Mutating a minibinder against a DjlA domain protein

The target is a co-chaperone DjlA N-terminal domain-containing protein from a Rhodospirillaceae bacterium, or possibly one domain of it. The site combines helices bearing hydrophobic side chains and lysines with a C-terminal loop that offers backbone groups, a proline and a phenylalanine.

Target sequence: MAGFFDVLISHSNKNKSRAEQFSVLKATMAGAALISMADNDLKRGERYATQKLIQKVTGSKLYREDDGMGLFEDYIKKLQNDRTTATTEILNDIAAVKDSPEDATMVIVLCKTISSADRDICPEELTCLDQICTLLELDCAAIKAIKVPDF

Starting binder, 67 residues: SYSVNPNSIQLFLLLLAIAIQADKVREAMKNGSSKKKIRKAMKKLKRFIEEAIETIEKLEEEEEAAQ

Folding the sequences together gives this model.
Amino acid sequence: MAGFFDVLISHSNKNKSRAEQFSVLKATMAGAALISMADNDLKRGERYATQKLIQKVTGSKLYREDDGMGLFEDYIKKLQNDRTTATTEILNDIAAVKDSPEDATMVIVLCKTISSADRDICPEELTCLDQICTLLELDCAAIKAIKVPDF
Amino acid sequence: SYSVNPNSIQLFLLLLAIAIQADKVREAMKNGSSKKKIRKAMKKLKRFIEEAIETIEKLEEEEEAAQ
Repeated sequence: MAGFFDVLISHSNKNKSRAEQFSVLKATMAGAALISMADNDLKRGERYATQKLIQKVTGSKLYREDDGMGLFEDYIKKLQNDRTTATTEILNDIAAVKDSPEDATMVIVLCKTISSADRDICPEELTCLDQICTLLELDCAAIKAIKVPDF
Repeated sequence: SYSVNPNSIQLFLLLLAIAIQADKVREAMKNGSSKKKIRKAMKKLKRFIEEAIETIEKLEEEEEAAQ
């Protein structure tokens, strides 16, 4: 079954290559990891919420569930090892989708959803969200006002 | 420059919530959960669908006003 992500991303362009689809997945996992680690406290619940959402949004045959979760966990490990270097890499990977406003919008919405699916967003996480919205040249107030459903 | 439509984003999140909740209902039925648990899961799915319908109506109104 095609993933929710593939349906929404392909809405505007059916010719998106496997490399382009991977860049969107990678940007999403990078952003979710950065936001989740904003207060240096990654909890088991966030990992399970991430896995469930990755499973649903990457039902595409181009990416397996463990590929998305593996990317997320690798970014977490990098942040734990050297936050400054990892943050630079993360922001570069997120910026890869900047030229497609539709992709950028999907990335930041998914990052917010993954990072706060079962919890209220904290001030540190809001600051990270602001940074990503600004990097992608999106309306940060509109993104922050979105109500994430109770998954 | 491209601007984010709040109702389009809300619909996206509700569609994702519907897909996930539908899976939870299917798994509850498959695993033989109690009738009460299945009914609660279906009620939650219905709520998301109702909210999605409302959001679709707002988007349709916005499109008509823009013509």

The binder's first helix lays I9, F12, L13, L16, A17 and I20 against the site, while K44 and F48 on its second helix reach the target's C-terminal loop. All structures and outcomes here come from computation, and none is measured in a laboratory. Each candidate is made from, and compared with, the best design so far, called the reference.

The first candidate, Y2F+L16F, is predicted to be harmful. In the binder's opening loop, F2 keeps target P101 but loses target E102. On the first helix, F16 retains most of leucine's partners but loses target V57. Either the missing hydroxyl or the bulkier residue at 16 could be responsible.

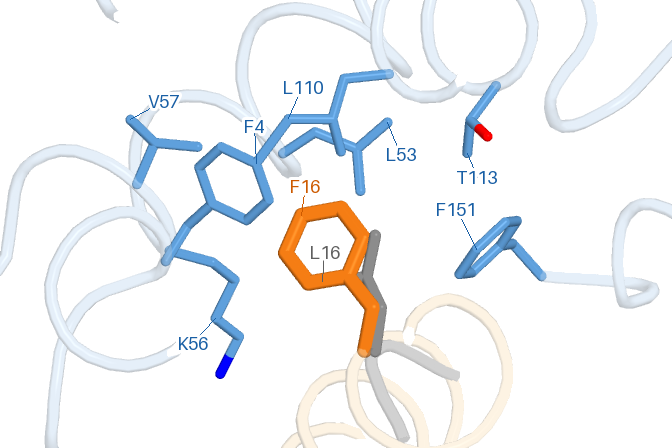
L16F near target L53, K56 and V57, with the old side chain gray, the new one orange and target residues blue. Each close-up shows one of several predicted models, with close polar atoms joined by dashes; the text goes by what most predictions agree on, which may be fewer bonds.

Q10N+F12I is expected to hurt. Binder Q10 hydrogen bonds to the backbone of target K147, and binder F12 lies against target F4, L8, M106 and L110. The candidate cannot be placed reliably, so it is only an inference that the shorter side chains fail to reach these partners.

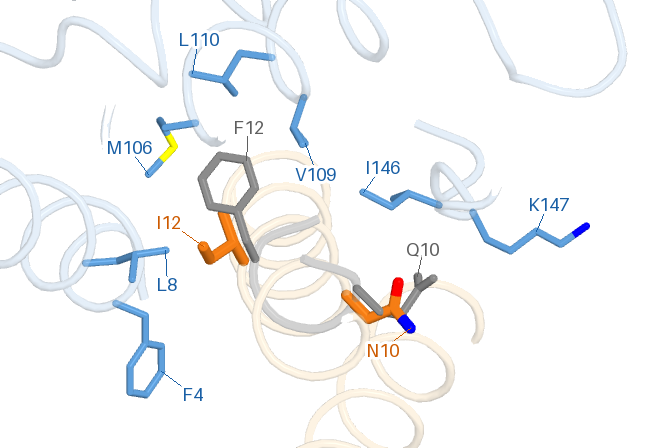
Q10N+F12I with target F4, L8, M106, L110 and K147.

F48H is predicted to be harmless. Phenylalanine rests on target P149, whereas histidine hydrogen bonds to the backbone of target D150. Trading a nonpolar contact for a polar one appears to be an even exchange, and the reference stays.

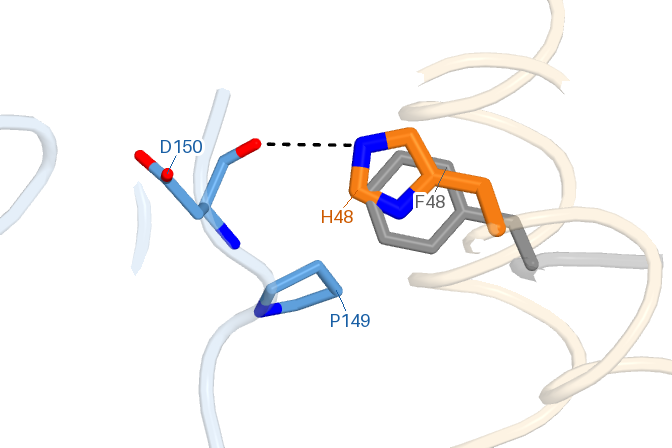
F48H beside target P149 and D150.

F12W scores level with the reference and is not kept. Tryptophan retains target L8 and reaches V7, but leaves target F4, M106 and L110. Binder L15 and F48 also lose contacts, while binder Q10 gains one. The position seems able to house a larger aromatic ring without profiting from it.

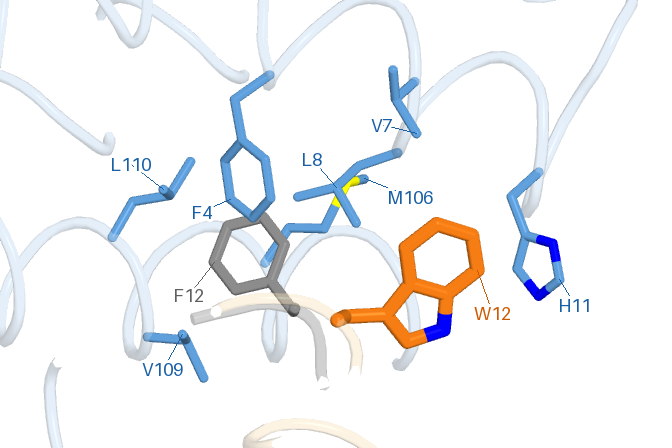
F12W among target F4, V7, L8, M106 and L110.

I9R+L16V is predicted to destabilize the complex severely. Binder I9 normally touches target V109 and I146, and binder L16 sits among target F4, L53, K56, V57 and F151. No dependable arrangement emerges for the candidate. A charge beside hydrophobic residues could be costly, as could a shorter, beta-branched residue within the helix.

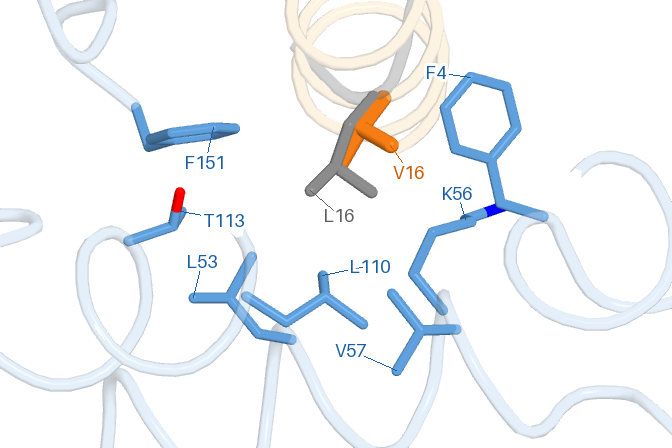
L16V laid onto the reference's pose, near target F4, L53, V57 and F151.

L16Y+I20L scores below the reference. The binder shifts, and Y16 hydrogen bonds to the backbone of target F4 while leaving target L53, K56 and V57. Binder L20 keeps only target F151, and the salt bridge from binder D23 to target K56 breaks. New contacts elsewhere apparently do not repay the loss of this target helix.

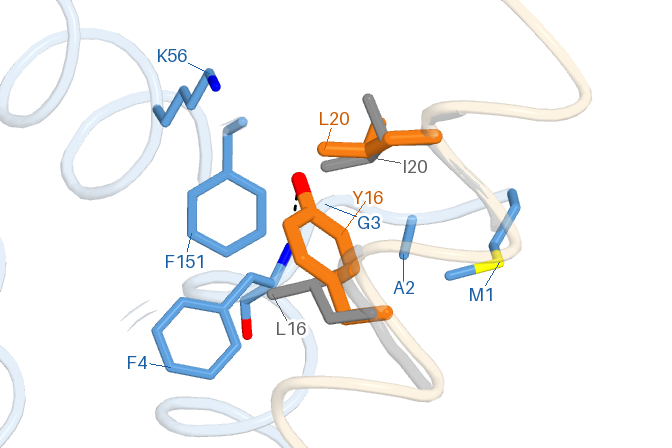
L16Y+I20L near target F4, K56 and F151, with the old binder laid onto the new pose.

P6V+L14Y is predicted to be helpful. Binder P6 has no steady partner, whereas valine grazes target A142 and I146. Tyrosine at 14 turns leucine's marginal contact with target P149 into a full one, and binder Q10 now also leans on target K147. Aromatic rings often stack well on proline, which may explain the gain, although neither mutation is tested alone. Both enter the reference.

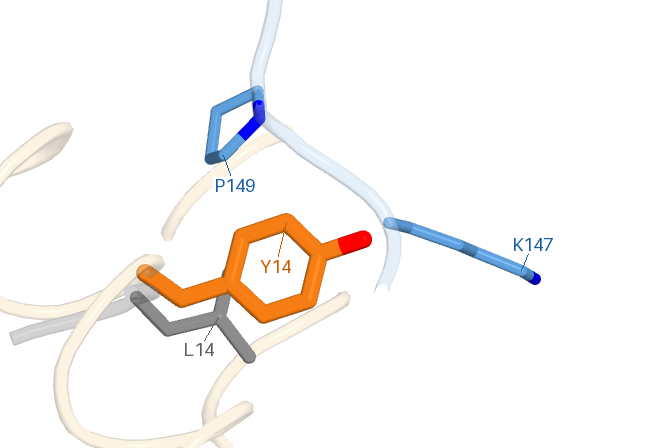
L14Y beside target K147 and P149.

Y2T+A17V is expected to hurt badly. Threonine hardly reaches target P101, on which tyrosine rests. Valine keeps alanine's partners, target P149 and F151, but nearby contacts rearrange: some form, while binder L16 loses target F151 and binder K44 loses its packing against target D150. The space at position 17 may be too tight for a branched side chain.

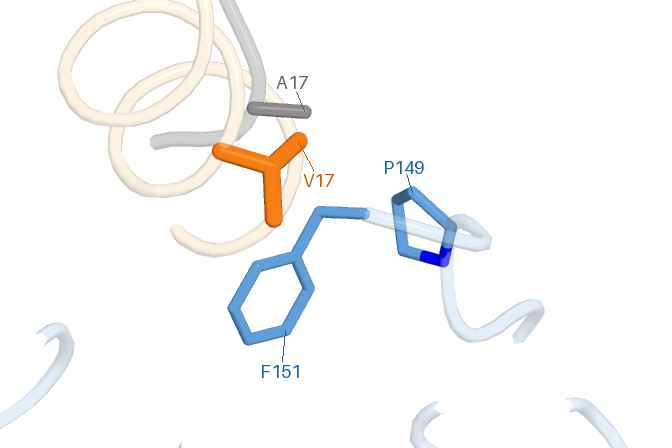
A17V next to target P149 and F151.

L13Y+I20Y scores far below the reference. Binder L13 contacts target V109 and P149, and binder I20 contacts target K56 and F151. The candidate's placement is too uncertain to read new contacts, but a long, polar-tipped ring may fit poorly at one or both positions.

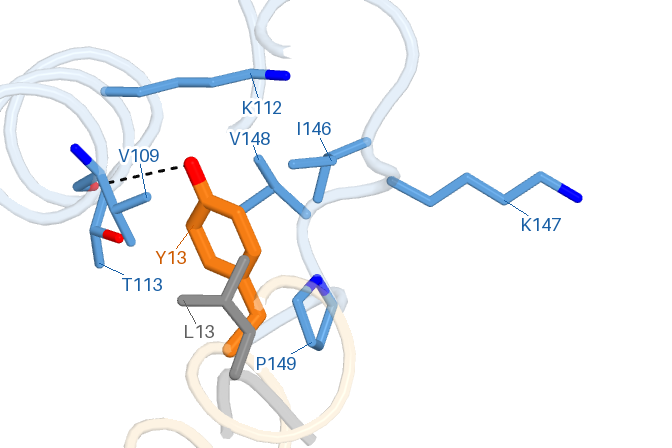
L13Y among target V109, T113, I146 and P149.

I9N is predicted to stabilize the complex and is carried forward. Asparagine keeps target V109 and I146 but gives up target T105. In the binder's opening loop, Y2 gains target E102, and V4 gains target A142 and I143. The benefit may lie in how this loop settles, since the contacts at position 9 do not explain it.

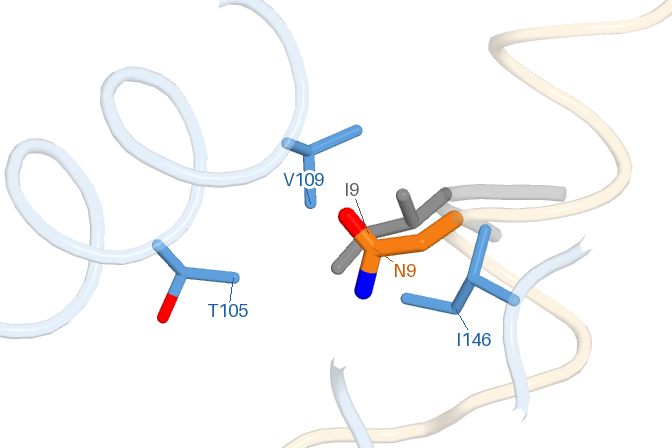
I9N with target T105, V109 and I146.

I20T+F48N is expected to make little difference and is not adopted. Threonine loses target L53 and K56, keeping only F151. Asparagine replaces the ring's packing with a hydrogen bond to the backbone of target D150, while binder K44 loses its own bond there. Binder Q21 gains packing and a backbone hydrogen bond with target F151, which may offset the losses.

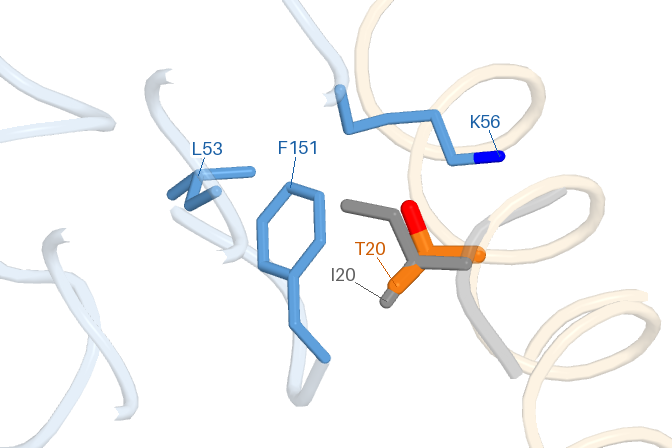
I20T near target L53, K56 and F151.

N9L+F48Y is predicted to be very harmful. Leucine only skims target L8, T105 and V109 and loses I146, while binder V4 lets go of target A142 and I143. Tyrosine keeps target P149 and bonds to the backbone of target D150. The loosened opening loop is a plausible cause, but the tyrosine cannot be excluded.

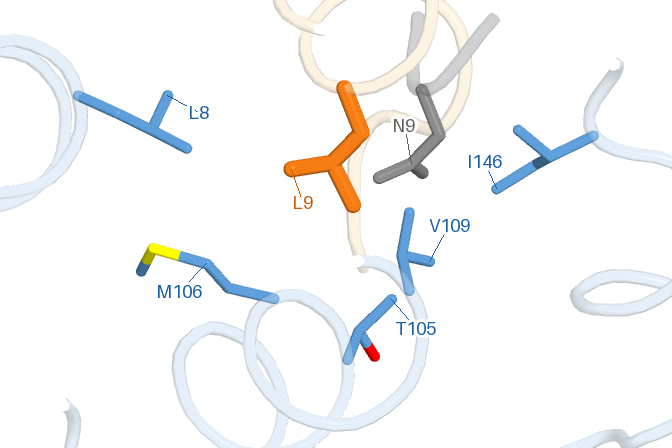
N9L among target L8, T105, V109 and I146.

I20F scores about the same as the reference, which is retained. Phenylalanine preserves isoleucine's contacts with target L53, K56 and F151 and extends to target K52. A ring can lie along the hydrocarbon stems of lysines, but the added contact brings no evident gain by itself.

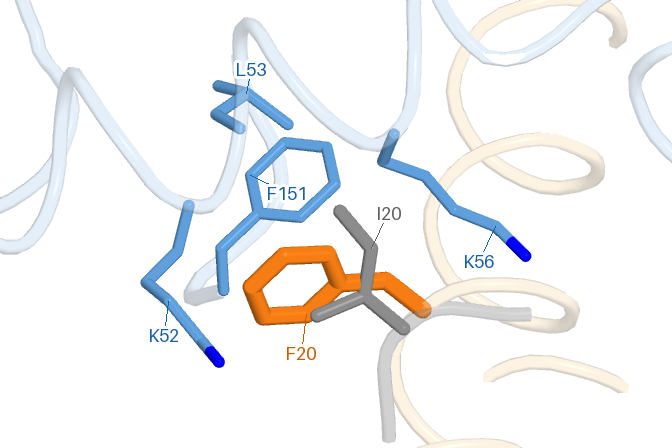
I20F with target K52, L53, K56 and F151.

A19S+I20F is expected to help, and becomes the reference. Binder F20 again reaches target K52, and serine converts alanine's faint contact with target K56 into a hydrogen bond. Because I20F alone is neutral, the gain points to serine, whose hydroxyl suits the lysine's amino group. Whether it needs the neighboring phenylalanine is untested.

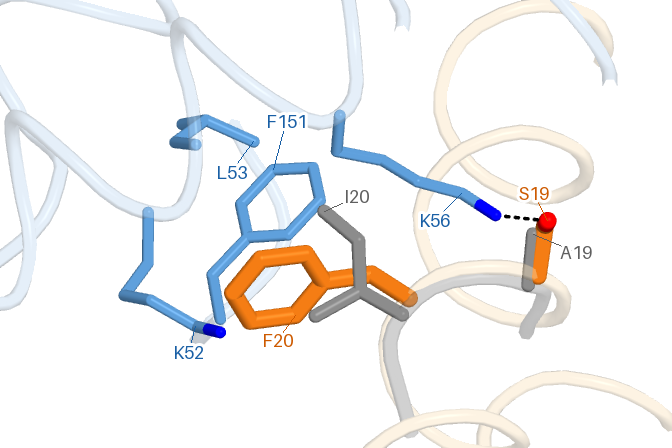
A19S+I20F with target K52, L53, K56 and F151.

V4Q+L13W is predicted to destabilize the complex greatly. In the reference, binder V4 nestles against target T105, A142 and I143, and binder L13 against target V109, T113 and P149. With no trustworthy model of the new interface, one can only suspect that glutamine is too polar or tryptophan too large.

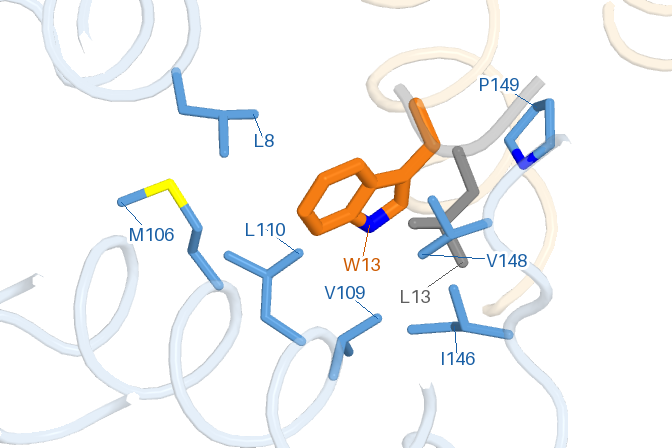
L13W among target V109, L110, I146 and P149.

V4G+Q10M scores far below the reference. Glycine loses all of valine's steady contacts. Methionine touches target I146 but lacks the amide that bonds to the backbone of target K147. The binder shifts, separating its Y2, V6 and N9 from target P101, A145 and I146, respectively. One or both original residues probably anchor this end of the interface.

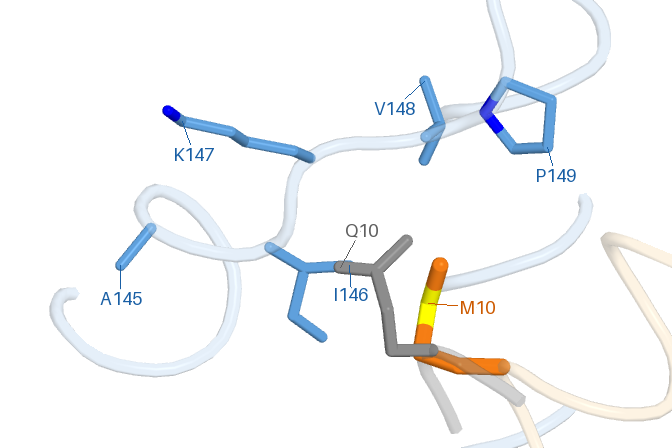
Q10M beside target I146 and K147.

N9Y is predicted to be harmless, and asparagine stays. In the current reference, binder N9 hydrogen bonds to target H11. Tyrosine gives up that bond, keeps target V109 and I146, and adds target T105 and M106, the latter also contacted by binder F12. Broader packing seems to compensate for the lost bond.

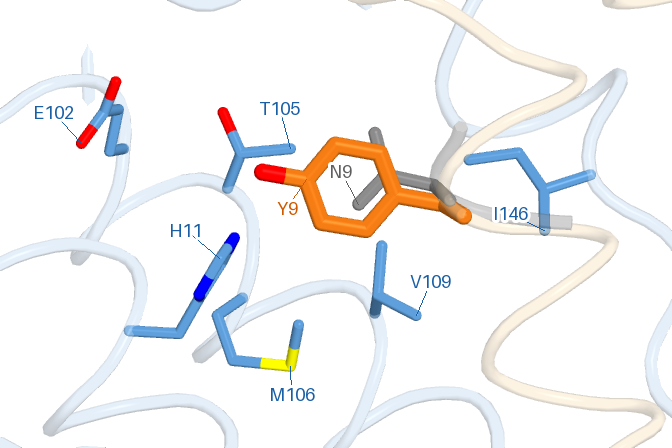
N9Y among target H11, T105, M106, V109 and I146.

Q10Y+F20W is expected to hurt severely. It replaces the amide that bonds to target K147 and enlarges the ring lying against target K52, L53, K56 and F151. The prediction leaves the binder's position unresolved, so a lost bond and crowding both remain possible explanations.

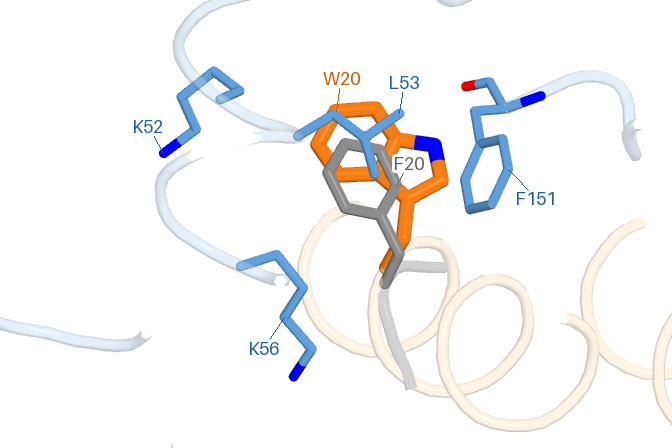
F20W laid onto the reference's pose, near target K52, L53, K56 and F151.

A17I+F48Y is predicted to be strongly harmful. Isoleucine still touches target P149 and F151, but binder L16 trades target F151 for L53. Tyrosine keeps target P149 and bonds to the backbone of target D150, as binder K44 loses that bond. Both enlargements of A17 thus accompany the same lost contact at L16, suggesting crowding. Yet both candidates containing F48Y also fare badly, so the blame cannot be assigned.

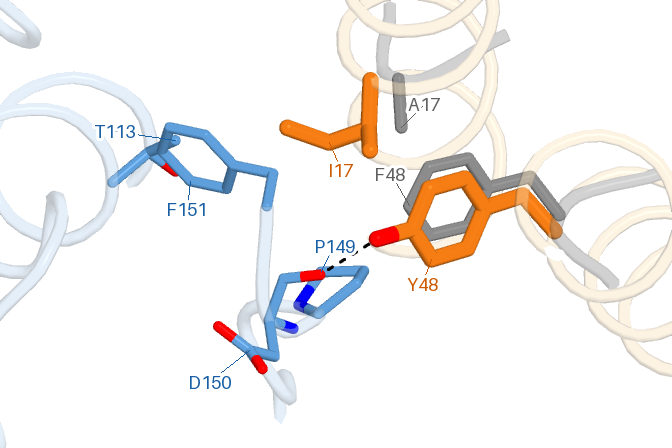
A17I+F48Y with target P149, D150 and F151.

The best design overall carries P6V+I9N+L14Y+A19S+I20F. It scores far above the starting binder, and its interface is predicted with confidence.

Final sequence: SYSVNVNSNQLFLYLLAISFQADKVREAMKNGSSKKKIRKAMKKLKRFIEEAIETIEKLEEEEEAAQ

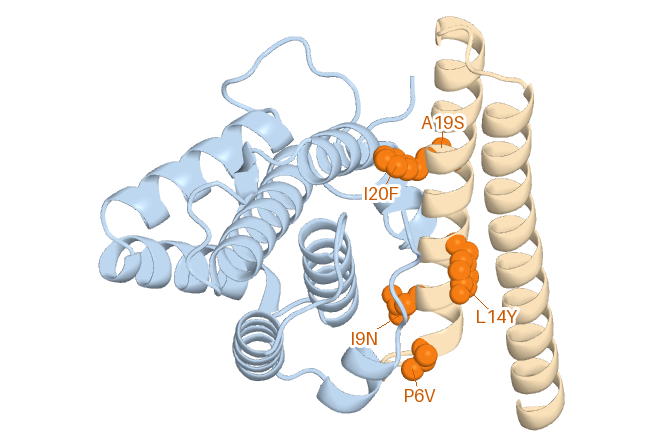
The final complex, with the target pale blue, the binder pale orange and the side chains that differ from the start as orange spheres.

The predictions favor a binder helix with a closely fitted hydrophobic center: leucines at 13 and 16 and a small alanine at 17, facing target V57, V109, P149 and F151. Around it they favor an aromatic ring at binder position 12, and the pair of V6 near target A142 and Y14 on target P149. The opening loop keeps Y2 and V4 against the target's helices. Binder position 9 does better with asparagine than isoleucine, and also accepts tyrosine.

The favored polar contacts run from binder Q10, K24 and K44 to the backbone of the target's C-terminal loop, and from binder S19 and D23 to target K56, with binder F20 alongside. Binder position 48 accepts phenylalanine or histidine. The changes to avoid, all inferred from paired mutations, are branched residues at 17, large rings at 13, replacements for Y2, V4, Q10 or L16, arginine or leucine at 9, and tyrosine at 48.